A methionine ringed by the binder's aromatic side chains lay at the heart of this site, on a helix of an HTH merR-type domain-containing protein from Bacillota. Structures and outcomes here come from a structural model, so they are plausible predictions that no experiment has checked.

The target sequence, possibly one domain of the protein: MIKAMPGSTIELDIAEWNAADKMLEAMFLSGGLVLSQVASLSGLAPYDVQNWVRRGFVSPPRHKRYSRRQLSRIFIINMLKGSLQIDRVCSLLSYINGDLSDERDDSIDDTRLYIYLIQLCAAVERGEKADITSVLSDYREPFPGAGVRVAHVLEIMVIAYQASRLRQKAENMISDIDINEGG

The starting design, a 66-residue minibinder: DDKDEKREALRNAFRKFIKAADAYEKALEESASSPSGSVESELSELKEALDEAFDEWLKAIDDINQ

Predicted complex (target, then binder):
């Protein structure tokens, strides 16, 4: 089954989502991404990406280039805003990583968090249980308690993803009935 | 149909992108162990191919998603 990876426009077979880490690495072999590329990959208008930076949801690009961590954070926010208000999403991310400008106290980098998230989302798409403990088996906390925070955030994010899926299912069921609804 | 053609083009562009990335990554590894002028020229060509394949992939994404 081909589906867009959470928060992105990247349509891949669910089986290929397990290789997303390699794909994200490949995307940055030539350096950071420019705004138009971030917009294409996220489905956001360029103005909206710039607005998120201005509002402090994403750190500013350096020399007009966005990093892999910045893209991953944009994907996470973009997925979560489908079922949560964006300020609640940003509070959630602050809980595990604190200040965007200071990565020294981060429980997990945003790319690694996104990779764990898409593995859990792939399990959801296959009708399997999203086993957070299993996904985190290779996670090594940088300080005591970080792992508990990461697991808690992932649980919330999976619930938010499932809520978005249920909303989309209801929308699809309406479309199947109300084919003449329109202008 | 038209969407099936765009999805096939998207899959082909993605595979081309991954292949170009693998080639460039391998060349980077070889360059680190055996630097030379001919290796540097090959790296430049592979990087250009990678950048082109990436742009083609993103264009295919835009085409299918509007």
């Amino acid at each position: 089954m081909i589906k867009a990876m959470p928060g992105s426009t990247i349509e891949l077979d669910i089986a290929e989502w397990n290789a997303a880490d390699k794909m994200l690495e490949a995307m940055f072999l030539s350096g950071g991404l420019v705004l138009s590329q971030v917009a294409s990959l996220s489905g956001l208008a360029p103005y909206d990406v710039q607005n998120w930076v201005r509002r402090g949801f994403v750190s500013p690009p350096r020399h007009k280039r966005y990093s892999r961590r910045q893209l991953s954070r944009i994907f996470i926010i973009n997925m979560l805003k489908g079922s949560l208000q964006i300020d609640r999403v940003c509070s959630l991310l602050s809980y595990i990583n604190g200040d965007l400008s200071d990565e020294r106290d981060d429980s997990i980098d945003d790319t690694r968090l996104y990779i764990y998230l898409i593995q859990l989302c792939a399990a959801v798409e296959r009708g399997e249980k999203a086993d957070i403990t299993s996904v985190l088996s290779d996670y090594r906390e940088p300080f005591p308690g970080a792992g508990v925070r990461v697991a808690h955030v992932l649980e919330i994010m999976v619930i938010a993803y499932q809520a978005s899926r249920l909303r989309q299912k209801a929308e699809n069921m309406i479309s199947d009935i109300d084919i003449n609804e329109g202008g | 149909d038209d969407k099936d053609e765009k999805r096939e083009a998207l899959r082909n562009a993605f595979r081309k992108f991954i292949k170009a990335a693998d080639a460039y990554e391998k060349a980077l590894e070889e360059s680190a162990s055996s630097p030379s002028g001919s290796v540097e020229s090959e790296l430049s060509e592979l990087k250009e191919a990678l950048d082109e394949a990436f742009d083609e992939w993103l264009k295919a994404i835009d085409d299918i998603n509007q």

That methionine was the target's M27, touched by F17 on the binder's first helix and by F54 and W57 on its second. The target's L12, M23, A26 and L29 extended the nonpolar surface, with polar residues such as E11, E25, S30 and S40 around it. Each step applied one or more swaps to the current lead, initially the starting design.

The first step, F17N, replaced the binder ring that rested on the target's A26 and M27. Predicted affinity decreased sharply. The asparagine reached only the target's M23, and a new salt bridge from binder R15 to target E16 did not compensate. A small polar amide was probably a poor cover for this greasy patch.

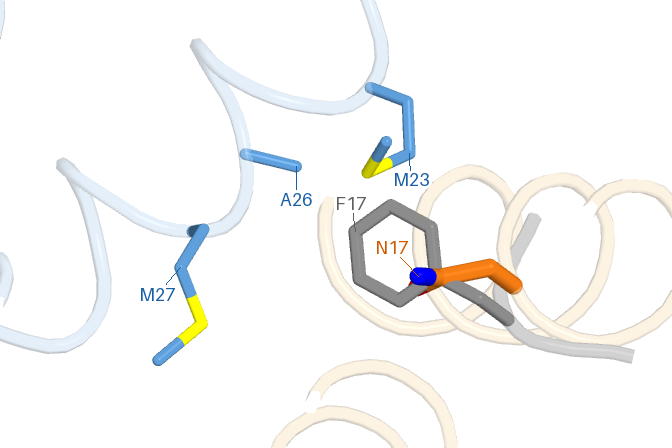
F17N is shown near the target's M23, A26 and M27, with the old side chain gray, the new one orange and target residues blue. Here and below, any dashes link polar atoms that lie close in one sampled model; the text counts only contacts that most of the models share.

Next, I64R changed a second-helix residue that just grazed the target's E11. The design came out level in the prediction and was not kept. The arginine formed a salt bridge with E11, while binder I61 lost touch with target T9. Exposed charge pairs often gain little, because both partners give up water to meet.

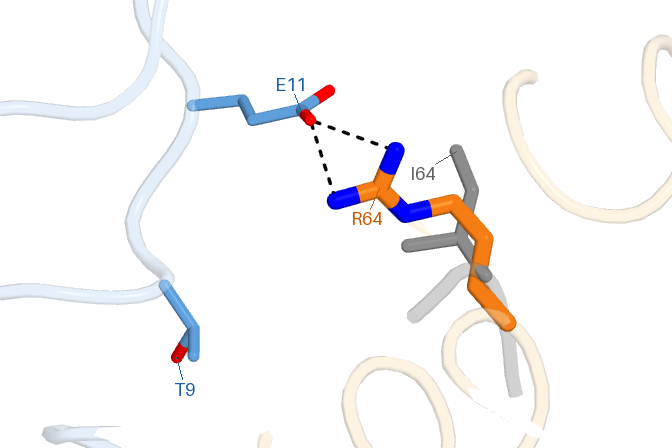
I64R is shown with the target's T9 and E11.

R7L/F14A altered two first-helix residues: R7 had formed a salt bridge with the target's E11, and F14 had lain against its L12 and M23. The pair was expected to hurt badly. Leucine still met E11, without the charge, and alanine only brushed L12. Either loss could have been responsible.

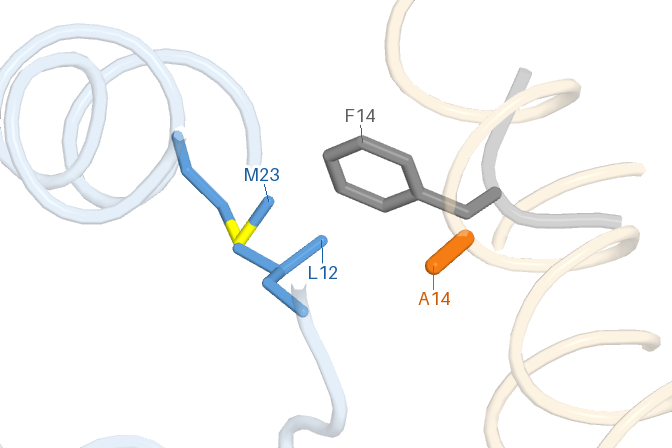
F14A is shown with the target's L12 and M23.

R7M/F14S replaced the same salt-bridging arginine and the same ring over L12 and M23. This version was inferior by the score, though less drastically. Methionine lay against the target's I2, and serine scarcely reached L12. Again the charge pair and the nonpolar cover disappeared together, so their costs could not be separated.

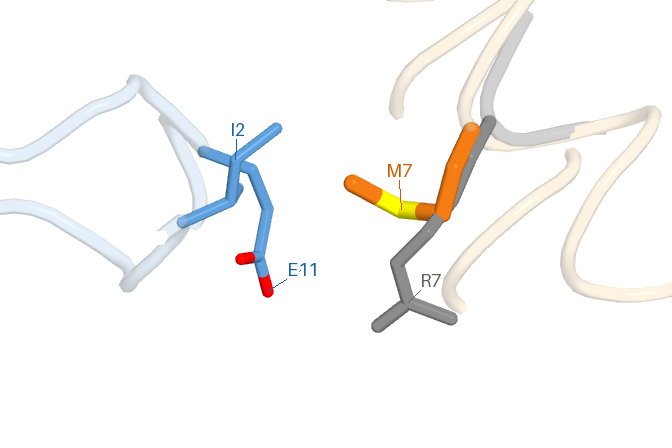
R7M is shown with the target's I2 and E11.

F14H/F17V exchanged both first-helix phenylalanines, one on the target's L12 and M23, the other on its A26 and M27. The design came out behind in the prediction. Histidine kept the old partners at position 14, but valine touched M23 in place of A26 and M27. Shorter reach at 17 was a plausible cause, as was the more polar ring at 14.

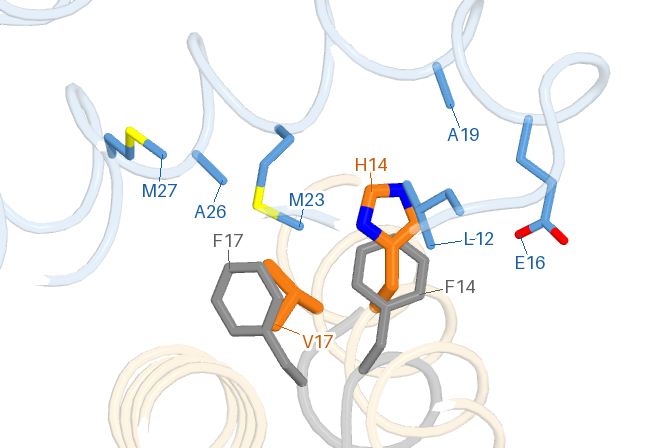
F14H/F17V is shown with the target's L12, E16, A19, M23, A26 and M27.

I61V removed a single methyl group from a second-helix residue that leaned on the target's T9. Predicted affinity fell steeply. Valine made only glancing contact with T9 and S40. A looser fit may have contributed, but the contacts did not explain so large a drop, since I64R had lost the T9 contact at no evident net cost.

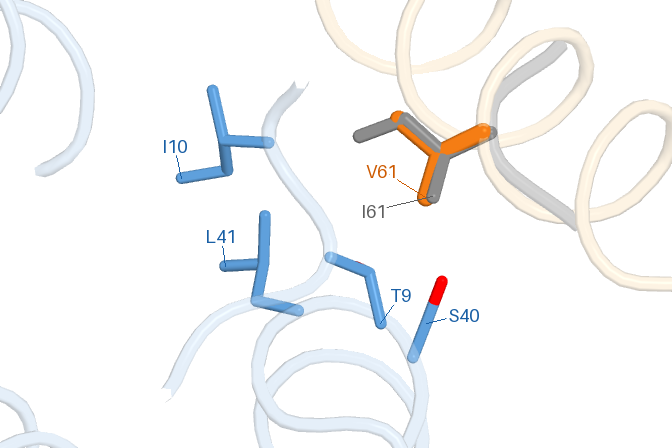
I61V is shown with the target's T9, I10, S40 and L41.

With D55Y, an aromatic ring replaced a second-helix aspartate that lightly touched the target's Q37. The swap was expected to hurt. The tyrosine found no lasting partner on the target, so it apparently added bulk with nothing to bury it against, although the contacts left the penalty largely unexplained.

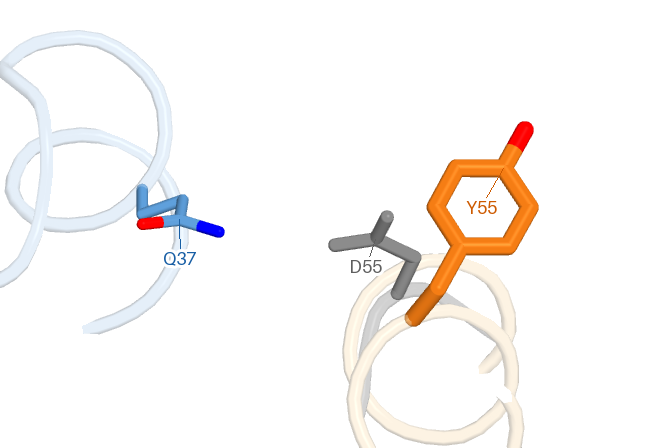
D55Y is shown with the target's Q37.

R7L/F14L returned to the binder's bridge to E11 and its ring on L12 and M23. By the score it was inferior to the current lead. L7 touched E11 without a salt bridge, and L14 kept both of the ring's partners. The loss was milder than with R7L/F14A, which differed only at 14, suggesting that leucine's extra nonpolar bulk served better than alanine there.

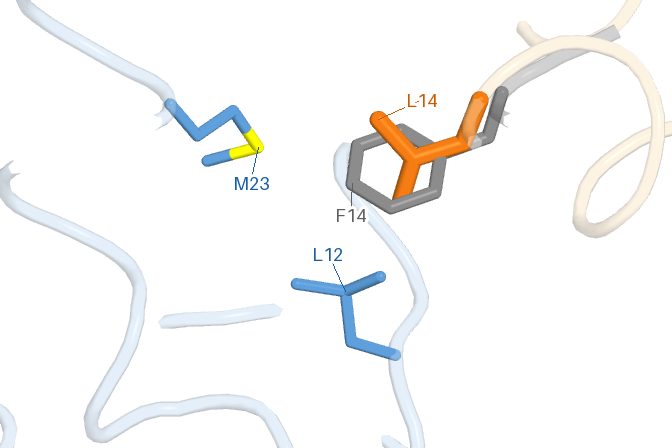
F14L is shown with the target's L12 and M23.

L28R put a charge on the first helix, where the leucine had no persistent contact with the target. Predicted affinity stayed about the same, and the swap was set aside. The arginine merely skimmed the target's L29, probably too far out on the rim to matter.

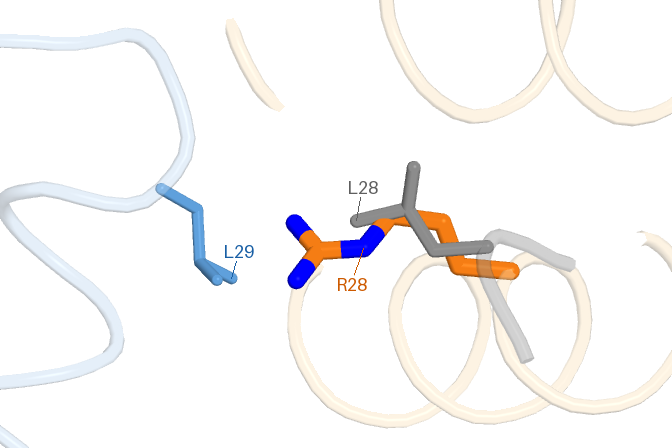
L28R is shown with the target's L29.

F17G removed the side chain that covered the target's A26 and M27. This design came out far behind in the prediction. Glycine made only faint contact with M23, and new contacts from binder F14, R15 and I18 did not make up for it. As with asparagine and valine, losing reach to A26 and M27 was the likely problem, and glycine also tends to destabilize helices.

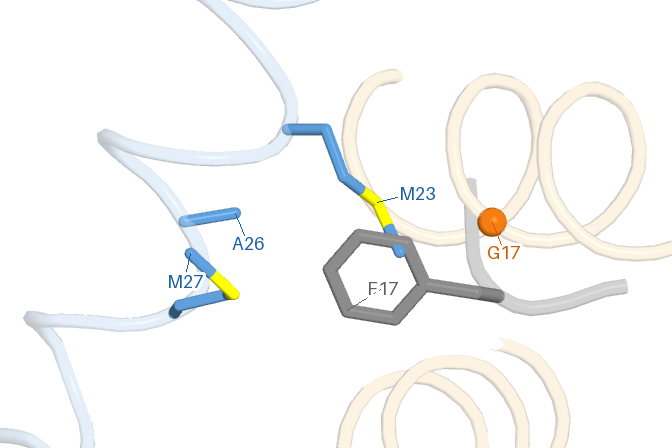
F17G is shown with the target's M23, A26 and M27.

E25K/K26A changed neighbors on the first helix. The binder's E25 had sat close to the target's own E25, like charge against like, while binder K26 had no regular partner on the target. Predicted affinity increased, and this design became the current lead. The new K25 lay along the target's E25 and formed a salt bridge with it, and binder A26 stayed out of contact. Turning repulsion into attraction was the likeliest explanation, though neither swap was tested alone and alanine may have steadied the helix.

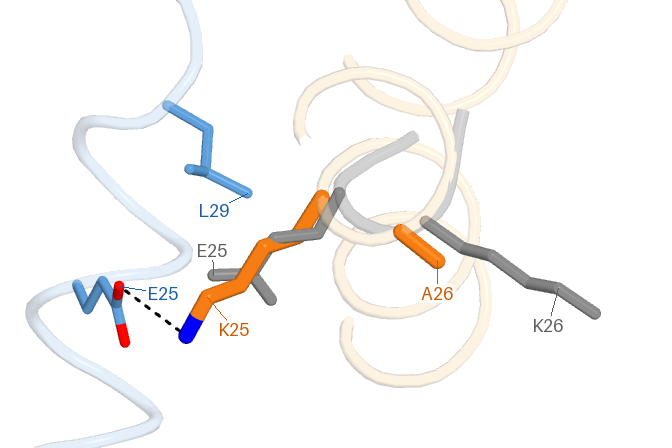
E25K/K26A is shown with the target's E25 and L29.

On that background, L50Y enlarged a second-helix residue that rested against the target's L29. It was superior by the score and was carried forward. Tyrosine kept the L29 contact, added S30, and hydrogen-bonded to the target backbone at A26, M27 and L29. Binder K25 also settled against L29. The target helix gives way to a loop here, and such places often expose backbone groups, so the hydroxyl probably found partners that leucine could not use.

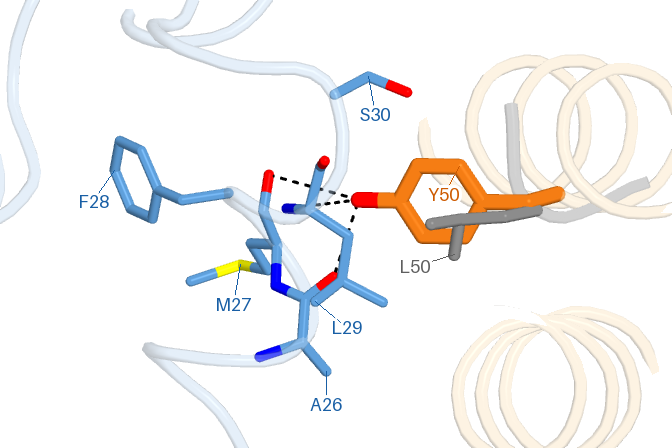
L50Y is shown with the target's A26, M27, F28, L29 and S30.

I18M altered a first-helix residue that, in the current lead, touched the target's M23. It was expected neither to help nor to hurt, and isoleucine stayed. Methionine reached both M23 and A26, but binder D51 lost its hydrogen bond to target S30. The gain and loss may have offset each other.

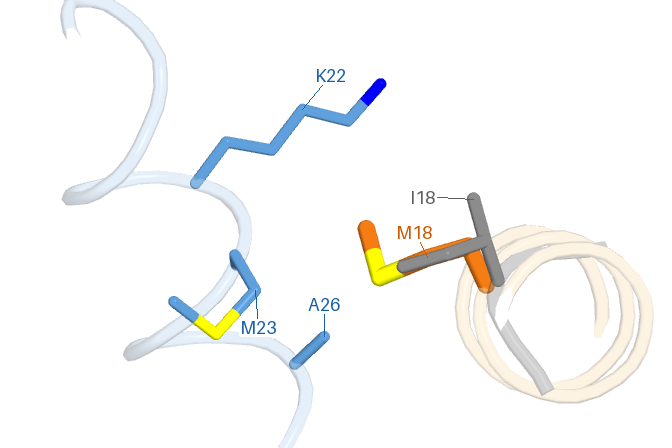
I18M is shown with the target's K22, M23 and A26.

Y24P replaced a first-helix ring that lay on the target's L29. Predicted affinity decreased. Proline had no sustained contact with the target, and because it lacks the backbone NH that a helix uses for hydrogen bonding, it may also have distorted the binder.

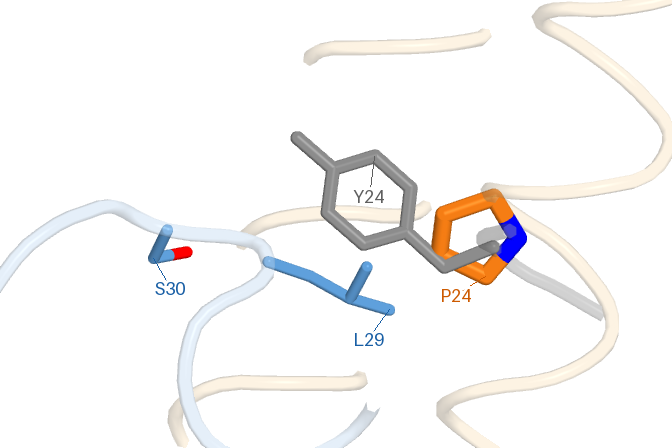
Y24P is shown with the target's L29 and S30.

K25H/I61N changed one residue on each helix: K25 had paired with the target's E25 and touched L29, and I61 had rested on T9. The combination came out behind in the prediction. Histidine, mostly uncharged at neutral pH, kept L29 but lost the salt bridge. Asparagine stayed against T9 and hydrogen-bonded to it and to the backbone of S40. Those bonds apparently did not repay the lost charge pair, the lost isoleucine, or both.

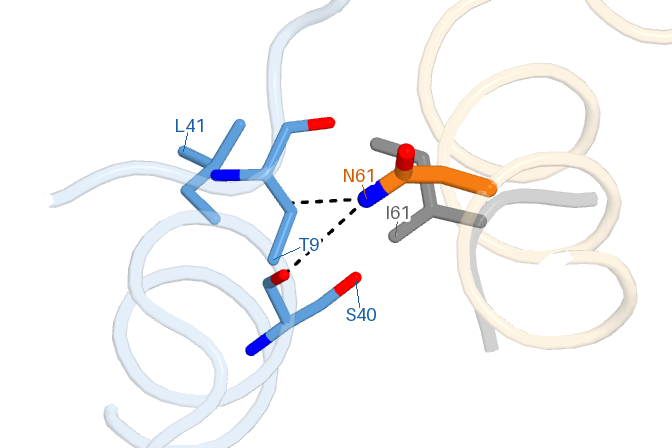
I61N is shown with the target's T9, S40 and L41.

S31H/K47E changed a first-helix serine that stood clear of the target and a second-helix lysine that by now only grazed the target's S30. The design was roughly tied by the score and was not adopted. Histidine found no partner and glutamate brushed S30 much as lysine had, suggesting that both positions were peripheral.

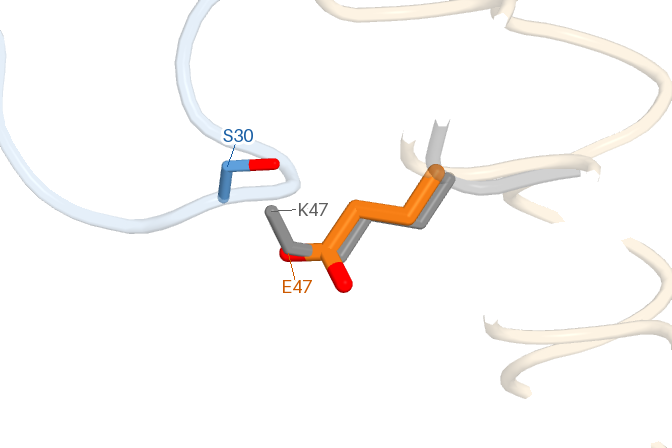
K47E is shown with the target's S30.

The best design overall carried E25K/K26A/L50Y. It came out far ahead of the start in the prediction, with a confidently modelled interface.

Its sequence: DDKDEKREALRNAFRKFIKAADAYKAALEESASSPSGSVESELSELKEAYDEAFDEWLKAIDDINQ

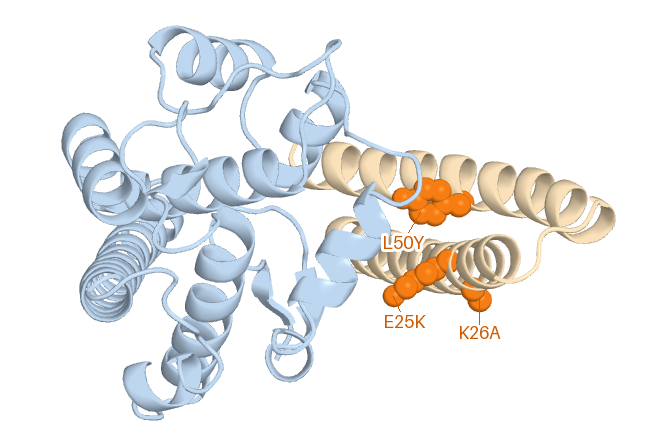
The whole final complex is shown with the target pale blue, the binder pale orange and the side chains that differ from the start as orange spheres.

For this target, the predictions favored large nonpolar side chains over the central patch. The clearest case was binder F17, covering the target's M23, A26 and M27. F14 on L12 and M23 and the R7 salt bridge to E11 also looked worth keeping, though neither was changed alone. Isoleucine was preferred at 61 beside target T9, and Y24 on target L29 was preferred to proline. Binder F54, W57 and L58 covered the surface from M27 to L33 and L41, and D51 and D62 hydrogen-bonded to S30 and S40, but these positions were never varied.

At the edges, the predictions favored matching the target's polar groups: tyrosine at binder position 50 for the backbone around L29, and lysine at 25 facing the target's E25, introduced together with alanine at 26. They disfavored small or polar replacements for the central rings, shortening I61, proline at 24, tyrosine at 55 and, probably, an acid opposite target E25. New charges at peripheral positions 28, 47 and 64 brought no predicted gain.